# Fitting a nanobody to a Vibrio HPt domain

One leucine stands out on this target, a greasy side chain on a helix studded with glutamates. It belongs to an HPt domain-containing protein from Vibrio, and the binder facing it is a nanobody. Every structure and binding effect described here is a computer prediction, with no measurement behind it.

The target sequence: MIDFSPFFKELDNNSESIQLVLEAFLEEYRDCQRTINQLYKEQNWPQLFMLAHSLKGILTSFGETEVSALLTNIETQSRVNGPVNEVDINEICQLMPLVEFQVKRELDKSIDSPEQCE

The starting nanobody: QVKLEESGGGSVQAGGSLRLSCAASGHIYNVLLMGWFRQVPGKEREGVARIFQSSGRLWYADSVRDRFTISQDNAKNTVYLQMNSLKLEDTAIYYCTLLQATDNTGGGFQIVWGQGTQVTVSS

This is the structural model for those sequences.
Amino acid sequence: MIDFSPFFKELDNNSESIQLVLEAFLEEYRDCQRTINQLYKEQNWPQLFMLAHSLKGILTSFGETEVSALLTNIETQSRVNGPVNEVDINEICQLMPLVEFQVKRELDKSIDSPEQCE
Amino acid sequence: QVKLEESGGGSVQAGGSLRLSCAASGHIYNVLLMGWFRQVPGKEREGVARIFQSSGRLWYADSVRDRFTISQDNAKNTVYLQMNSLKLEDTAIYYCTLLQATDNTGGGFQIVWGQGTQVTVSS
């Protein structure tokens, strides 16, 4: 479970800024586990590194820790041209939909109850 | 650092039109979206329109849907807001915004705001 509290504090609890970042995440990284898996199968380590790096950056900003740790492994391994650990790839693919669900749920809260953000 | 320069604001009669422009310059990395917010004095800043760079998807606030159109010029890193059928309640300071990944190796994000341009709609 992601604790978004530090992320909200960083944005001064500004609902529009929070919505902006959460929406951008979902647009840029929705179903990205498919891309991660494809890059792994292609052994495209430079592109896998770039995706892992950017995704980790956003997730750590949200206070996400589980996938972020796996992405750190992927980032490190791909930077030195592999091999990348397939177990970590598979675990990321299993966990990413849950992350996306939590972000979507959090975005829906921000939209549905603007008065609660007073 | 990234600079956003807005233009096109001003005064217009209700029912009229304005077109806002926002040019991004400086150290641009991985832009996730560009868009427009507005702020009425005494209220929180609210989103107006966004364009998402990867998908090309457009988003509009319900209050402006079908009246405002966001677009961009790929050659100039410029986003536009065409505002038609303007109403008194559209009076606000309009801010351009850009969300990008940072350039450091640790990742993250940066939200950049323009200086704002005043739009005033009179009856």
């Amino acid at each position: 479970m992601i604790d978004f509290s530090p992320f909200f504090k960083e944005l001064d609890n500004n609902s529009e800024s929070i919505q902006l970042v959460l929406e951008a995440f979902l647009e840029e990284y929705r179903d990205c586990q498919r891309t991660i898996n494809q890059l792994y199968k292609e052994q495209n380590w430079p592109q896998l590194f770039m995706l892992a790096h950017s995704l980790k950056g956003i997730l750590t900003s949200f206070g996400e820790t589980e996938v972020s740790a796996l992405l750190t492994n992927i980032e490190t391994q791909s930077r030195v041209n592999g091999p990348v650990n397939e177990v970590d790839i598979n675990e990321i693919c299993q966990l990413m939909p849950l992350v996306e669900f939590q972000v979507k749920r959090e975005l829906d809260k921000s939209i549905d109850s603007p008065e609660q953000c007073e | 650092q990234v600079k956003l320069e807005e233009s096109g604001g001003g005064s217009v009669q209700a029912g009229g039109s304005l077109r806002l422009s926002c040019a991004a310059s400086g150290h641009i990395y991985n832009v996730l979206l560009m868009g427009w917010f507005r702020q009425v004095p005494g209220k929180e800043r609210e989103g107006v329109a966004r364009i998402f760079q990867s998908s090309g998807r457009l988003w509009y606030a319900d209050s402006v849907r079908d009246r405002f159109t966001i677009s961009q010029d790929n050659a100039k890193n410029t986003v536009y807001l065409q505002m038609n059928s303007l109403k008194l309640e559209d009076t606000a300071i309009y801010y351009c915004t850009l969300l990008q990944a940072t350039d450091n190796t640790g990742g993250g994000f940066q939200i950049v705001w323009g200086q704002g341009t005043q739009v005033t709609v009179s009856s």

Numbering runs sequentially along each chain, without an antibody scheme. The leucine is target L20, and at the outset binder L33, F37 and R50 lie against it. The binder's CDR2 loop faces target E23, E27 and E28, while CDR3 covers a hydrophobic patch around target F7 and V21.

A script chooses the edits. Each step applies them to the baseline, the best design so far, and is judged against it.

## Step 1: What does F52N do in CDR2?

Result: The predicted effect is strongly negative. In the baseline, binder F52 lays its ring across target E23, A24 and E27. Asparagine is smaller and polar, so it probably cannot cover that surface, though the variant's placement is too uncertain to confirm this.

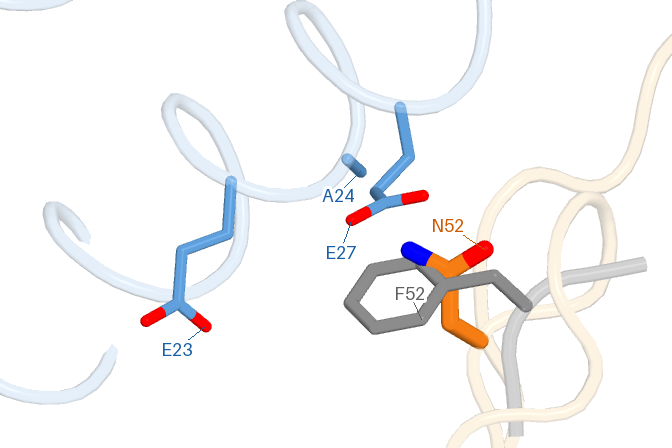
F52N beside target E23, A24 and E27, with the old side chain in gray, the new one in orange and target residues in blue. Dashes in these pictures mark polar contacts in a single prediction; the description keeps to bonds found in a majority of the models.

## Step 2: How does L33G+S54G fare?

Result: The pair has a negative predicted effect. Binder L33 rests on target L20 and A24, while binder S54 touches target E28 and makes a backbone hydrogen bond to it. Glycines remove side chains and may loosen both loops, but no reliable pose emerges, and neither edit can be singled out.

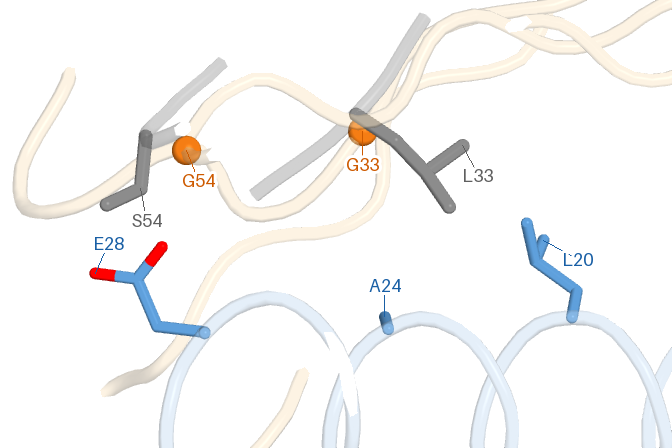
L33G+S54G with target L20, A24 and E28.

## Step 3: What comes of L32N+R50L?

Result: The prediction is strongly negative. Binder L32 leans on target E28, and binder R50 lies along target L20 while forming a salt bridge with E23. The edits remove a hydrophobic side chain at one position and a charge at the other. Either could matter, as the variant cannot be placed reliably.

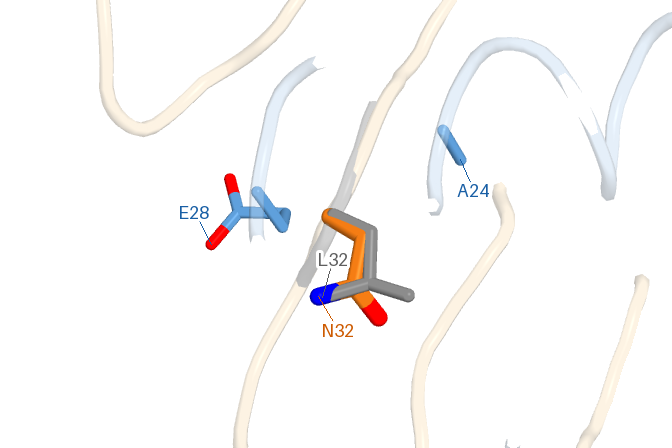
L32N laid onto the baseline's pose, near target A24 and E28.

## Step 4: Does T105S change anything?

Result: The predicted effect is neutral, so the baseline stays. Binder T105, in CDR3, has no lasting contact with the target, and serine only grazes target K56. A methyl group probably counts for little this far out.

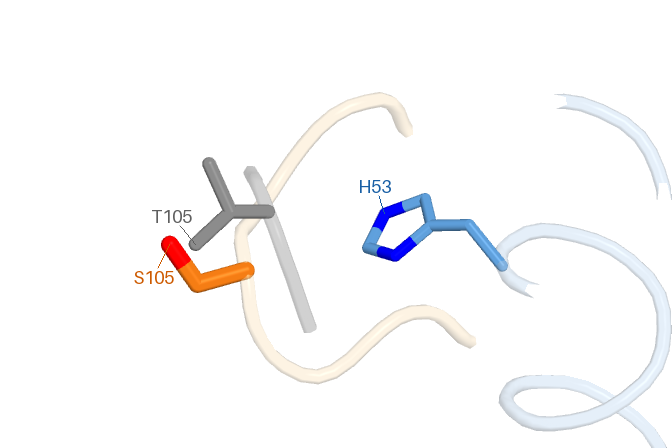
T105S shown with target H53.

## Step 5: What happens with R50N?

Result: This edit comes out negative in the prediction. Arginine suits its spot, with a long hydrocarbon stem for target L20 and a charged tip for target E23. Asparagine has neither the reach nor the charge, a likely explanation, although there is no dependable new pose to inspect.

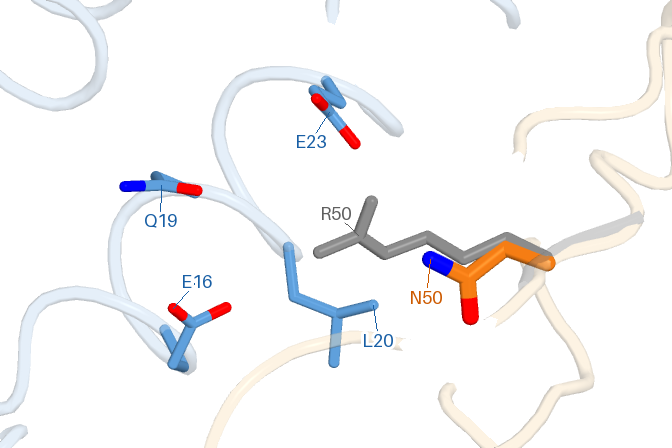
R50N laid onto the baseline's pose, with target E16, Q19, L20 and E23.

## Step 6: What does A101W do in CDR3?

Result: The predicted effect is positive, and A101W joins the baseline. Alanine makes no consistent contact, whereas tryptophan reaches target S54, G57 and I58. Glycine leaves an open spot on a helix, and a broad ring plausibly gains by covering it.

Other contacts adjust. Binder R45 forms a salt bridge with target E16 as binder G47 loses its backbone hydrogen bond there. Binder S55 gains a backbone hydrogen bond to target E28, and binder F52 comes off target E23.

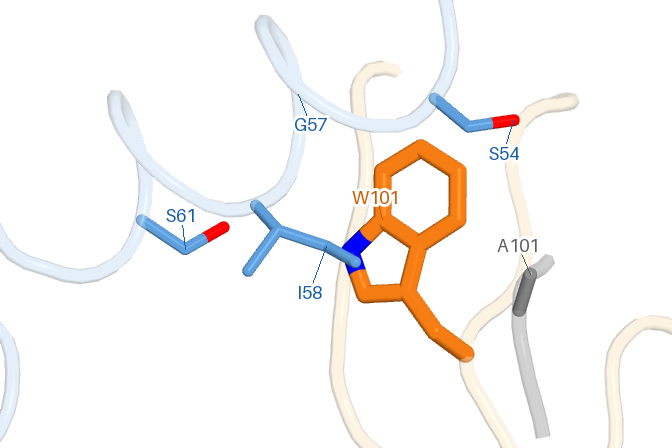
A101W with target S54, G57, I58 and S61.

## Step 7: How does S55R play out?

Result: Its predicted effect is negative. Binder S55's backbone hydrogen bond to target E28 gives way to a bond from arginine to the backbone of target R30. That brings like charges together, and their repulsion may outweigh the new bond. Even an acidic surface can have a basic edge.

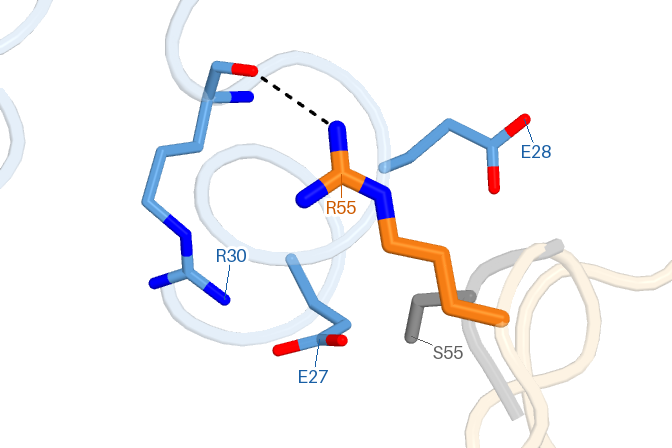
S55R with target E27, E28 and R30.

## Step 8: What follows from F52S?

Result: The computed effect is negative. The ring's packing against target A24 and E27 dwindles to a light touch on E27. The nanobody also shifts, losing the salt bridge from binder R45 to target E16, which suggests that the ring helps seat the whole binder.

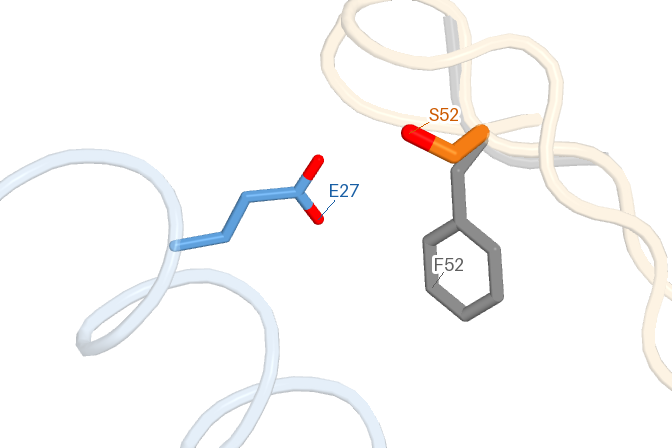
F52S near target E27, with the old binder laid onto the new pose.

## Step 9: Where does L32I+S54P lead?

Result: Together, the edits have a negative predicted effect. Binder I32 sits more firmly on target A24 than leucine does, but binder P54 loses the backbone hydrogen bond to target E28, and the pose moves. Proline restricts the backbone and lacks an amide hydrogen, making it a plausible but unproven cause.

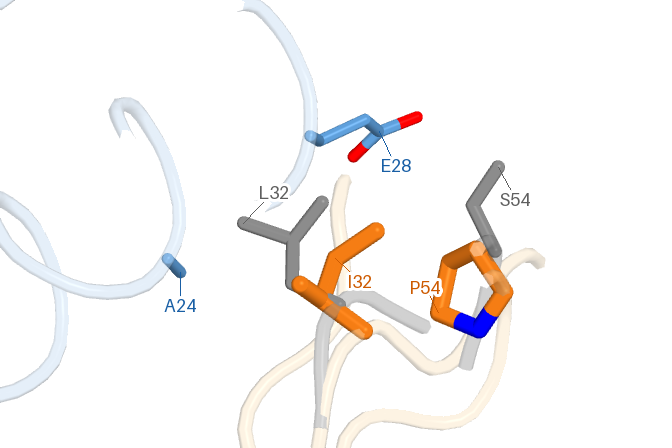
L32I+S54P with target A24 and E28.

## Step 10: What about R57Y+L99F?

Result: The prediction is negative. Binder Y57 still lies against target E27 but cannot keep arginine's salt bridge. Binder F99 meets target L20 and V21 just as leucine does, while binder L33 loses touch with target A24. Lost charge, added bulk or both could be responsible.

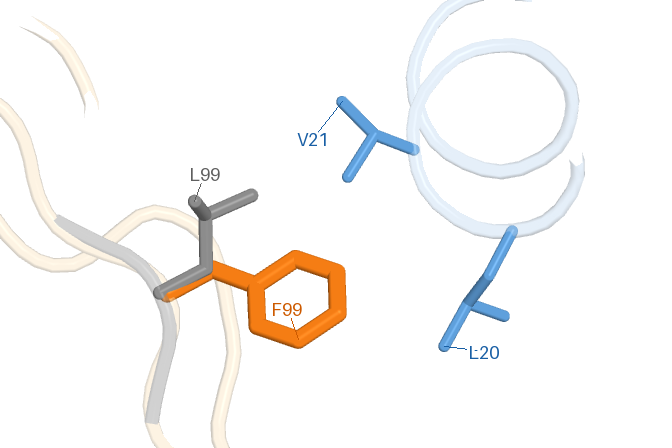
L99F with target L20 and V21, the old binder laid onto the new pose.

## Step 11: How does L32H+F52P turn out?

Result: The predicted effect is large and negative. Binder H32 only brushes target E28 and Y29, and binder P52 gives up the ring's contacts with target A24 and E27. Binder S54 and S55 also lose their backbone hydrogen bonds to target E28. Proline may distort CDR2, though histidine's share is unknown.

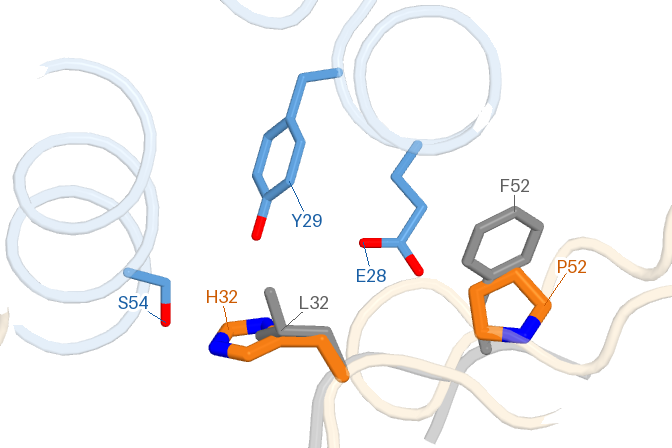
L32H+F52P with target E28, Y29 and S54, the old binder laid onto the new pose.

## Step 12: What does F52W bring?

Result: It brings a strongly negative predicted effect. Tryptophan keeps contact with target A24 but not E27. The binder moves, shedding the salt bridge to target E16 and the backbone hydrogen bonds to target E28. Being aromatic is apparently not enough, as the double ring may be too large for this space.

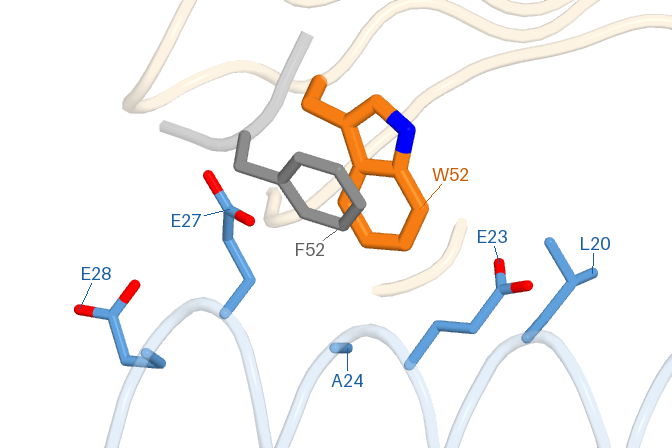
F52W with target L20, E23, A24, E27 and E28.

## Step 13: Does G108H make a difference?

Result: The computed effect is neutral, and the edit is not kept. Glycine and histidine alike only skim target E10, so the added side chain seems to find nothing new to hold.

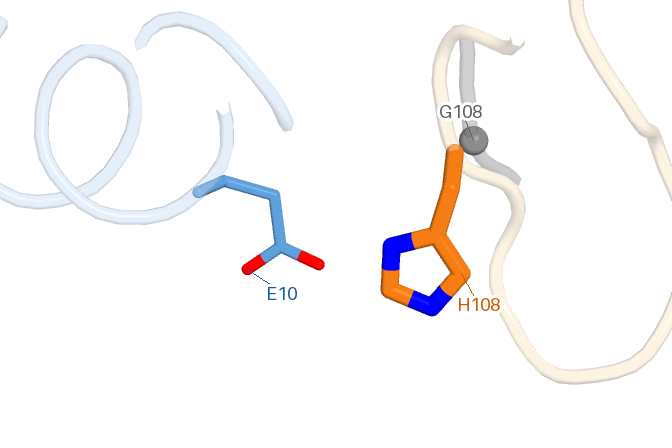
G108H beside target E10.

## Step 14: How does F52Y fare?

Result: The prediction is positive, and the baseline now carries F52Y+A101W. Tyrosine preserves the packing on target A24 and E27 and extends it to E28, although binder L33 slips off target A24. It probably works by keeping phenylalanine's ring size while adding a polar tip suited to acidic surroundings. No hydrogen bond from that hydroxyl is evident, however.

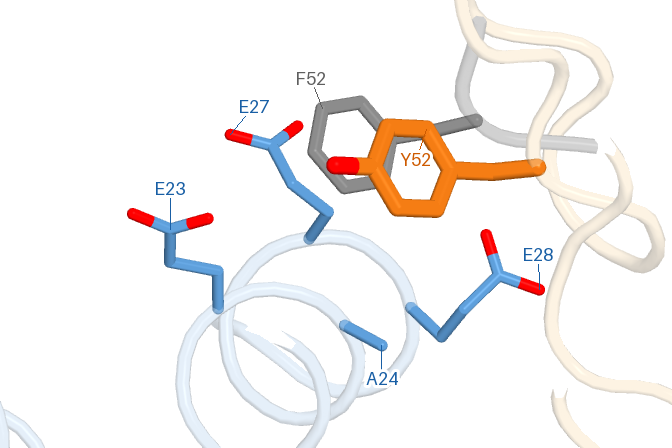
F52Y with target E23, A24, E27 and E28.

## Step 15: What happens with L99Y?

Result: The modelled effect is strongly negative. Tyrosine still contacts target L20 and V21, but the nanobody changes position. Binder W101 gains packing on target F7 and V21, while the salt bridges to target E16 and E23 disappear. A longer, polar-tipped side chain probably fits this hydrophobic spot only by displacing the binder.

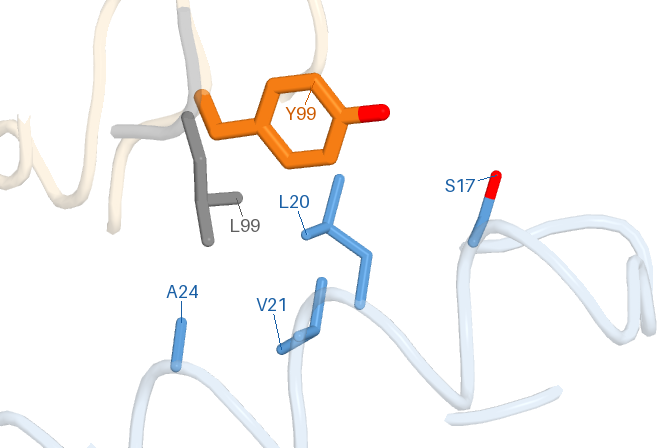
L99Y with target S17, L20, V21 and A24.

## Step 16: What comes of L32V+S55T?

Result: On balance the predicted effect is neutral, leaving the baseline unchanged. Binder V32 keeps the contact with target A24, and binder T55 hydrogen-bonds to target E27 in place of E28. In the shifted pose, binder W101 picks up target A24, F25 and E28, while binder R45 loses its salt bridge and binder S54 its backbone hydrogen bond. Gains and losses appear to cancel.

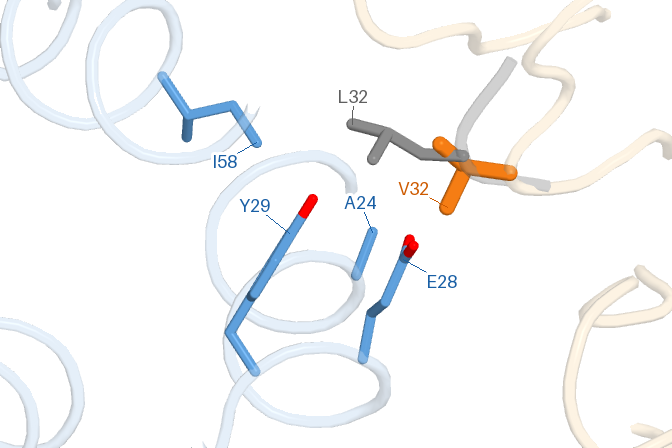
L32V with target A24, E28, Y29 and I58.

## Step 17: Where does S54N+F109W lead?

Result: The pair has a positive predicted effect, and both edits enter the baseline. Binder N54 retains the backbone hydrogen bond to target E28 and adds packing and side-chain hydrogen bonding, its amide being a natural partner for a carboxylate.

Binder W109 keeps phenylalanine's contacts with target F7, V21, I58 and F62, and the backbone hydrogen bond to target E10. With an NH in its ring, it also hydrogen-bonds to target S61, where binder W101 switches from bonding to packing. Both edits look useful, but their contributions cannot be separated.

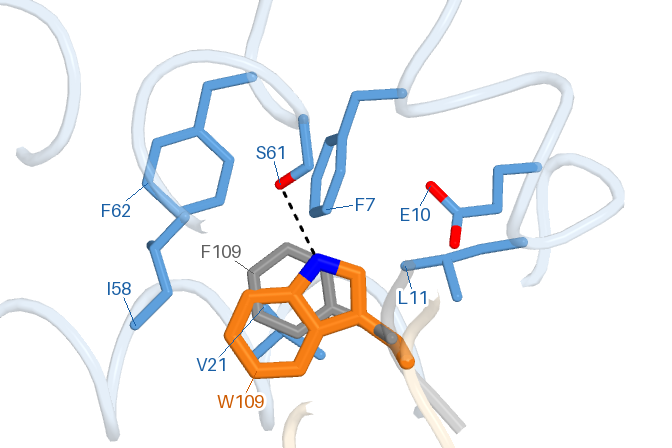
F109W with target F7, E10, L11, V21, I58, S61 and F62.

## Step 18: What does M34V+D103E do?

Result: The predicted effect is negative. Binder E103, longer than aspartate, turns a faint contact with target H53 into a hydrogen bond. Yet binder W101 loses its packing on target I58, as does binder L32 on target E28. Neither M34 nor V34 in the binder steadily touches the target, so any influence there is probably indirect. The contacts do not settle which edit is at fault.

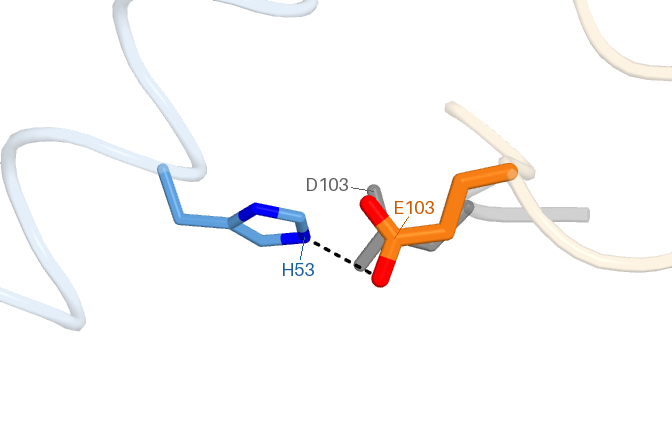
D103E beside target H53.

## What this target wants from a binder

The best design is F52Y+S54N+A101W+F109W, the baseline from step 17. Its predicted effect relative to the start is strongly positive, though confidence in the modelled interface is only moderate.

Its sequence: QVKLEESGGGSVQAGGSLRLSCAASGHIYNVLLMGWFRQVPGKEREGVARIYQNSGRLWYADSVRDRFTISQDNAKNTVYLQMNSLKLEDTAIYYCTLLQWTDNTGGGWQIVWGQGTQVTVSS

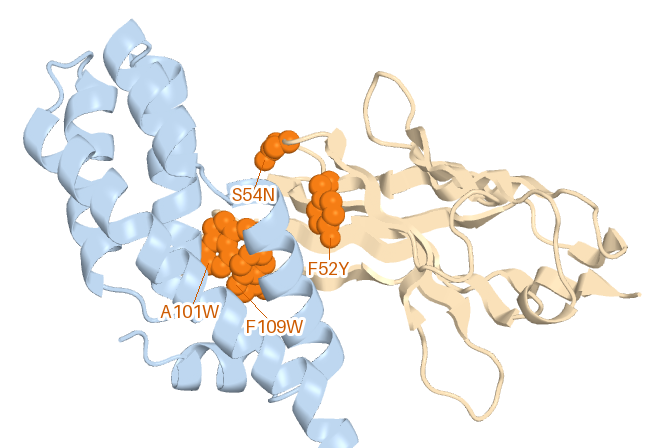
The whole final complex, with the target in pale blue, the binder in pale orange and the side chains that differ from the start as orange spheres.

In CDR3, the predictions favor large aromatics at binder positions 101 and 109. W101 covers target G57 and I58 and helps as a lone edit. W109, tested only alongside N54, lies on target F7, V21, I58 and F62. Binder position 99, against target L20 and V21, does best as leucine among the variants tried.

Along the acidic helix, they favor a single six-membered aromatic ring at binder position 52, preferably tyrosine, and compact hydrogen-bonding residues at 54 and 55 for target E28. Binder R45, R50 and R57 pair with target E16, E23 and E27 respectively, with the most direct evidence for R50. Hydrophobic binder L33 and F37 help cover target L20.

The predictions argue against shrinking position 52 or giving it a double ring, shortening R50, putting tyrosine at 99, or placing arginine at 55 near target R30. Glycine and proline in the contacting parts of CDR1 and CDR2 also fare poorly, though only in paired edits. Overall, they favor side chains that add contact while leaving the nanobody seated where it is.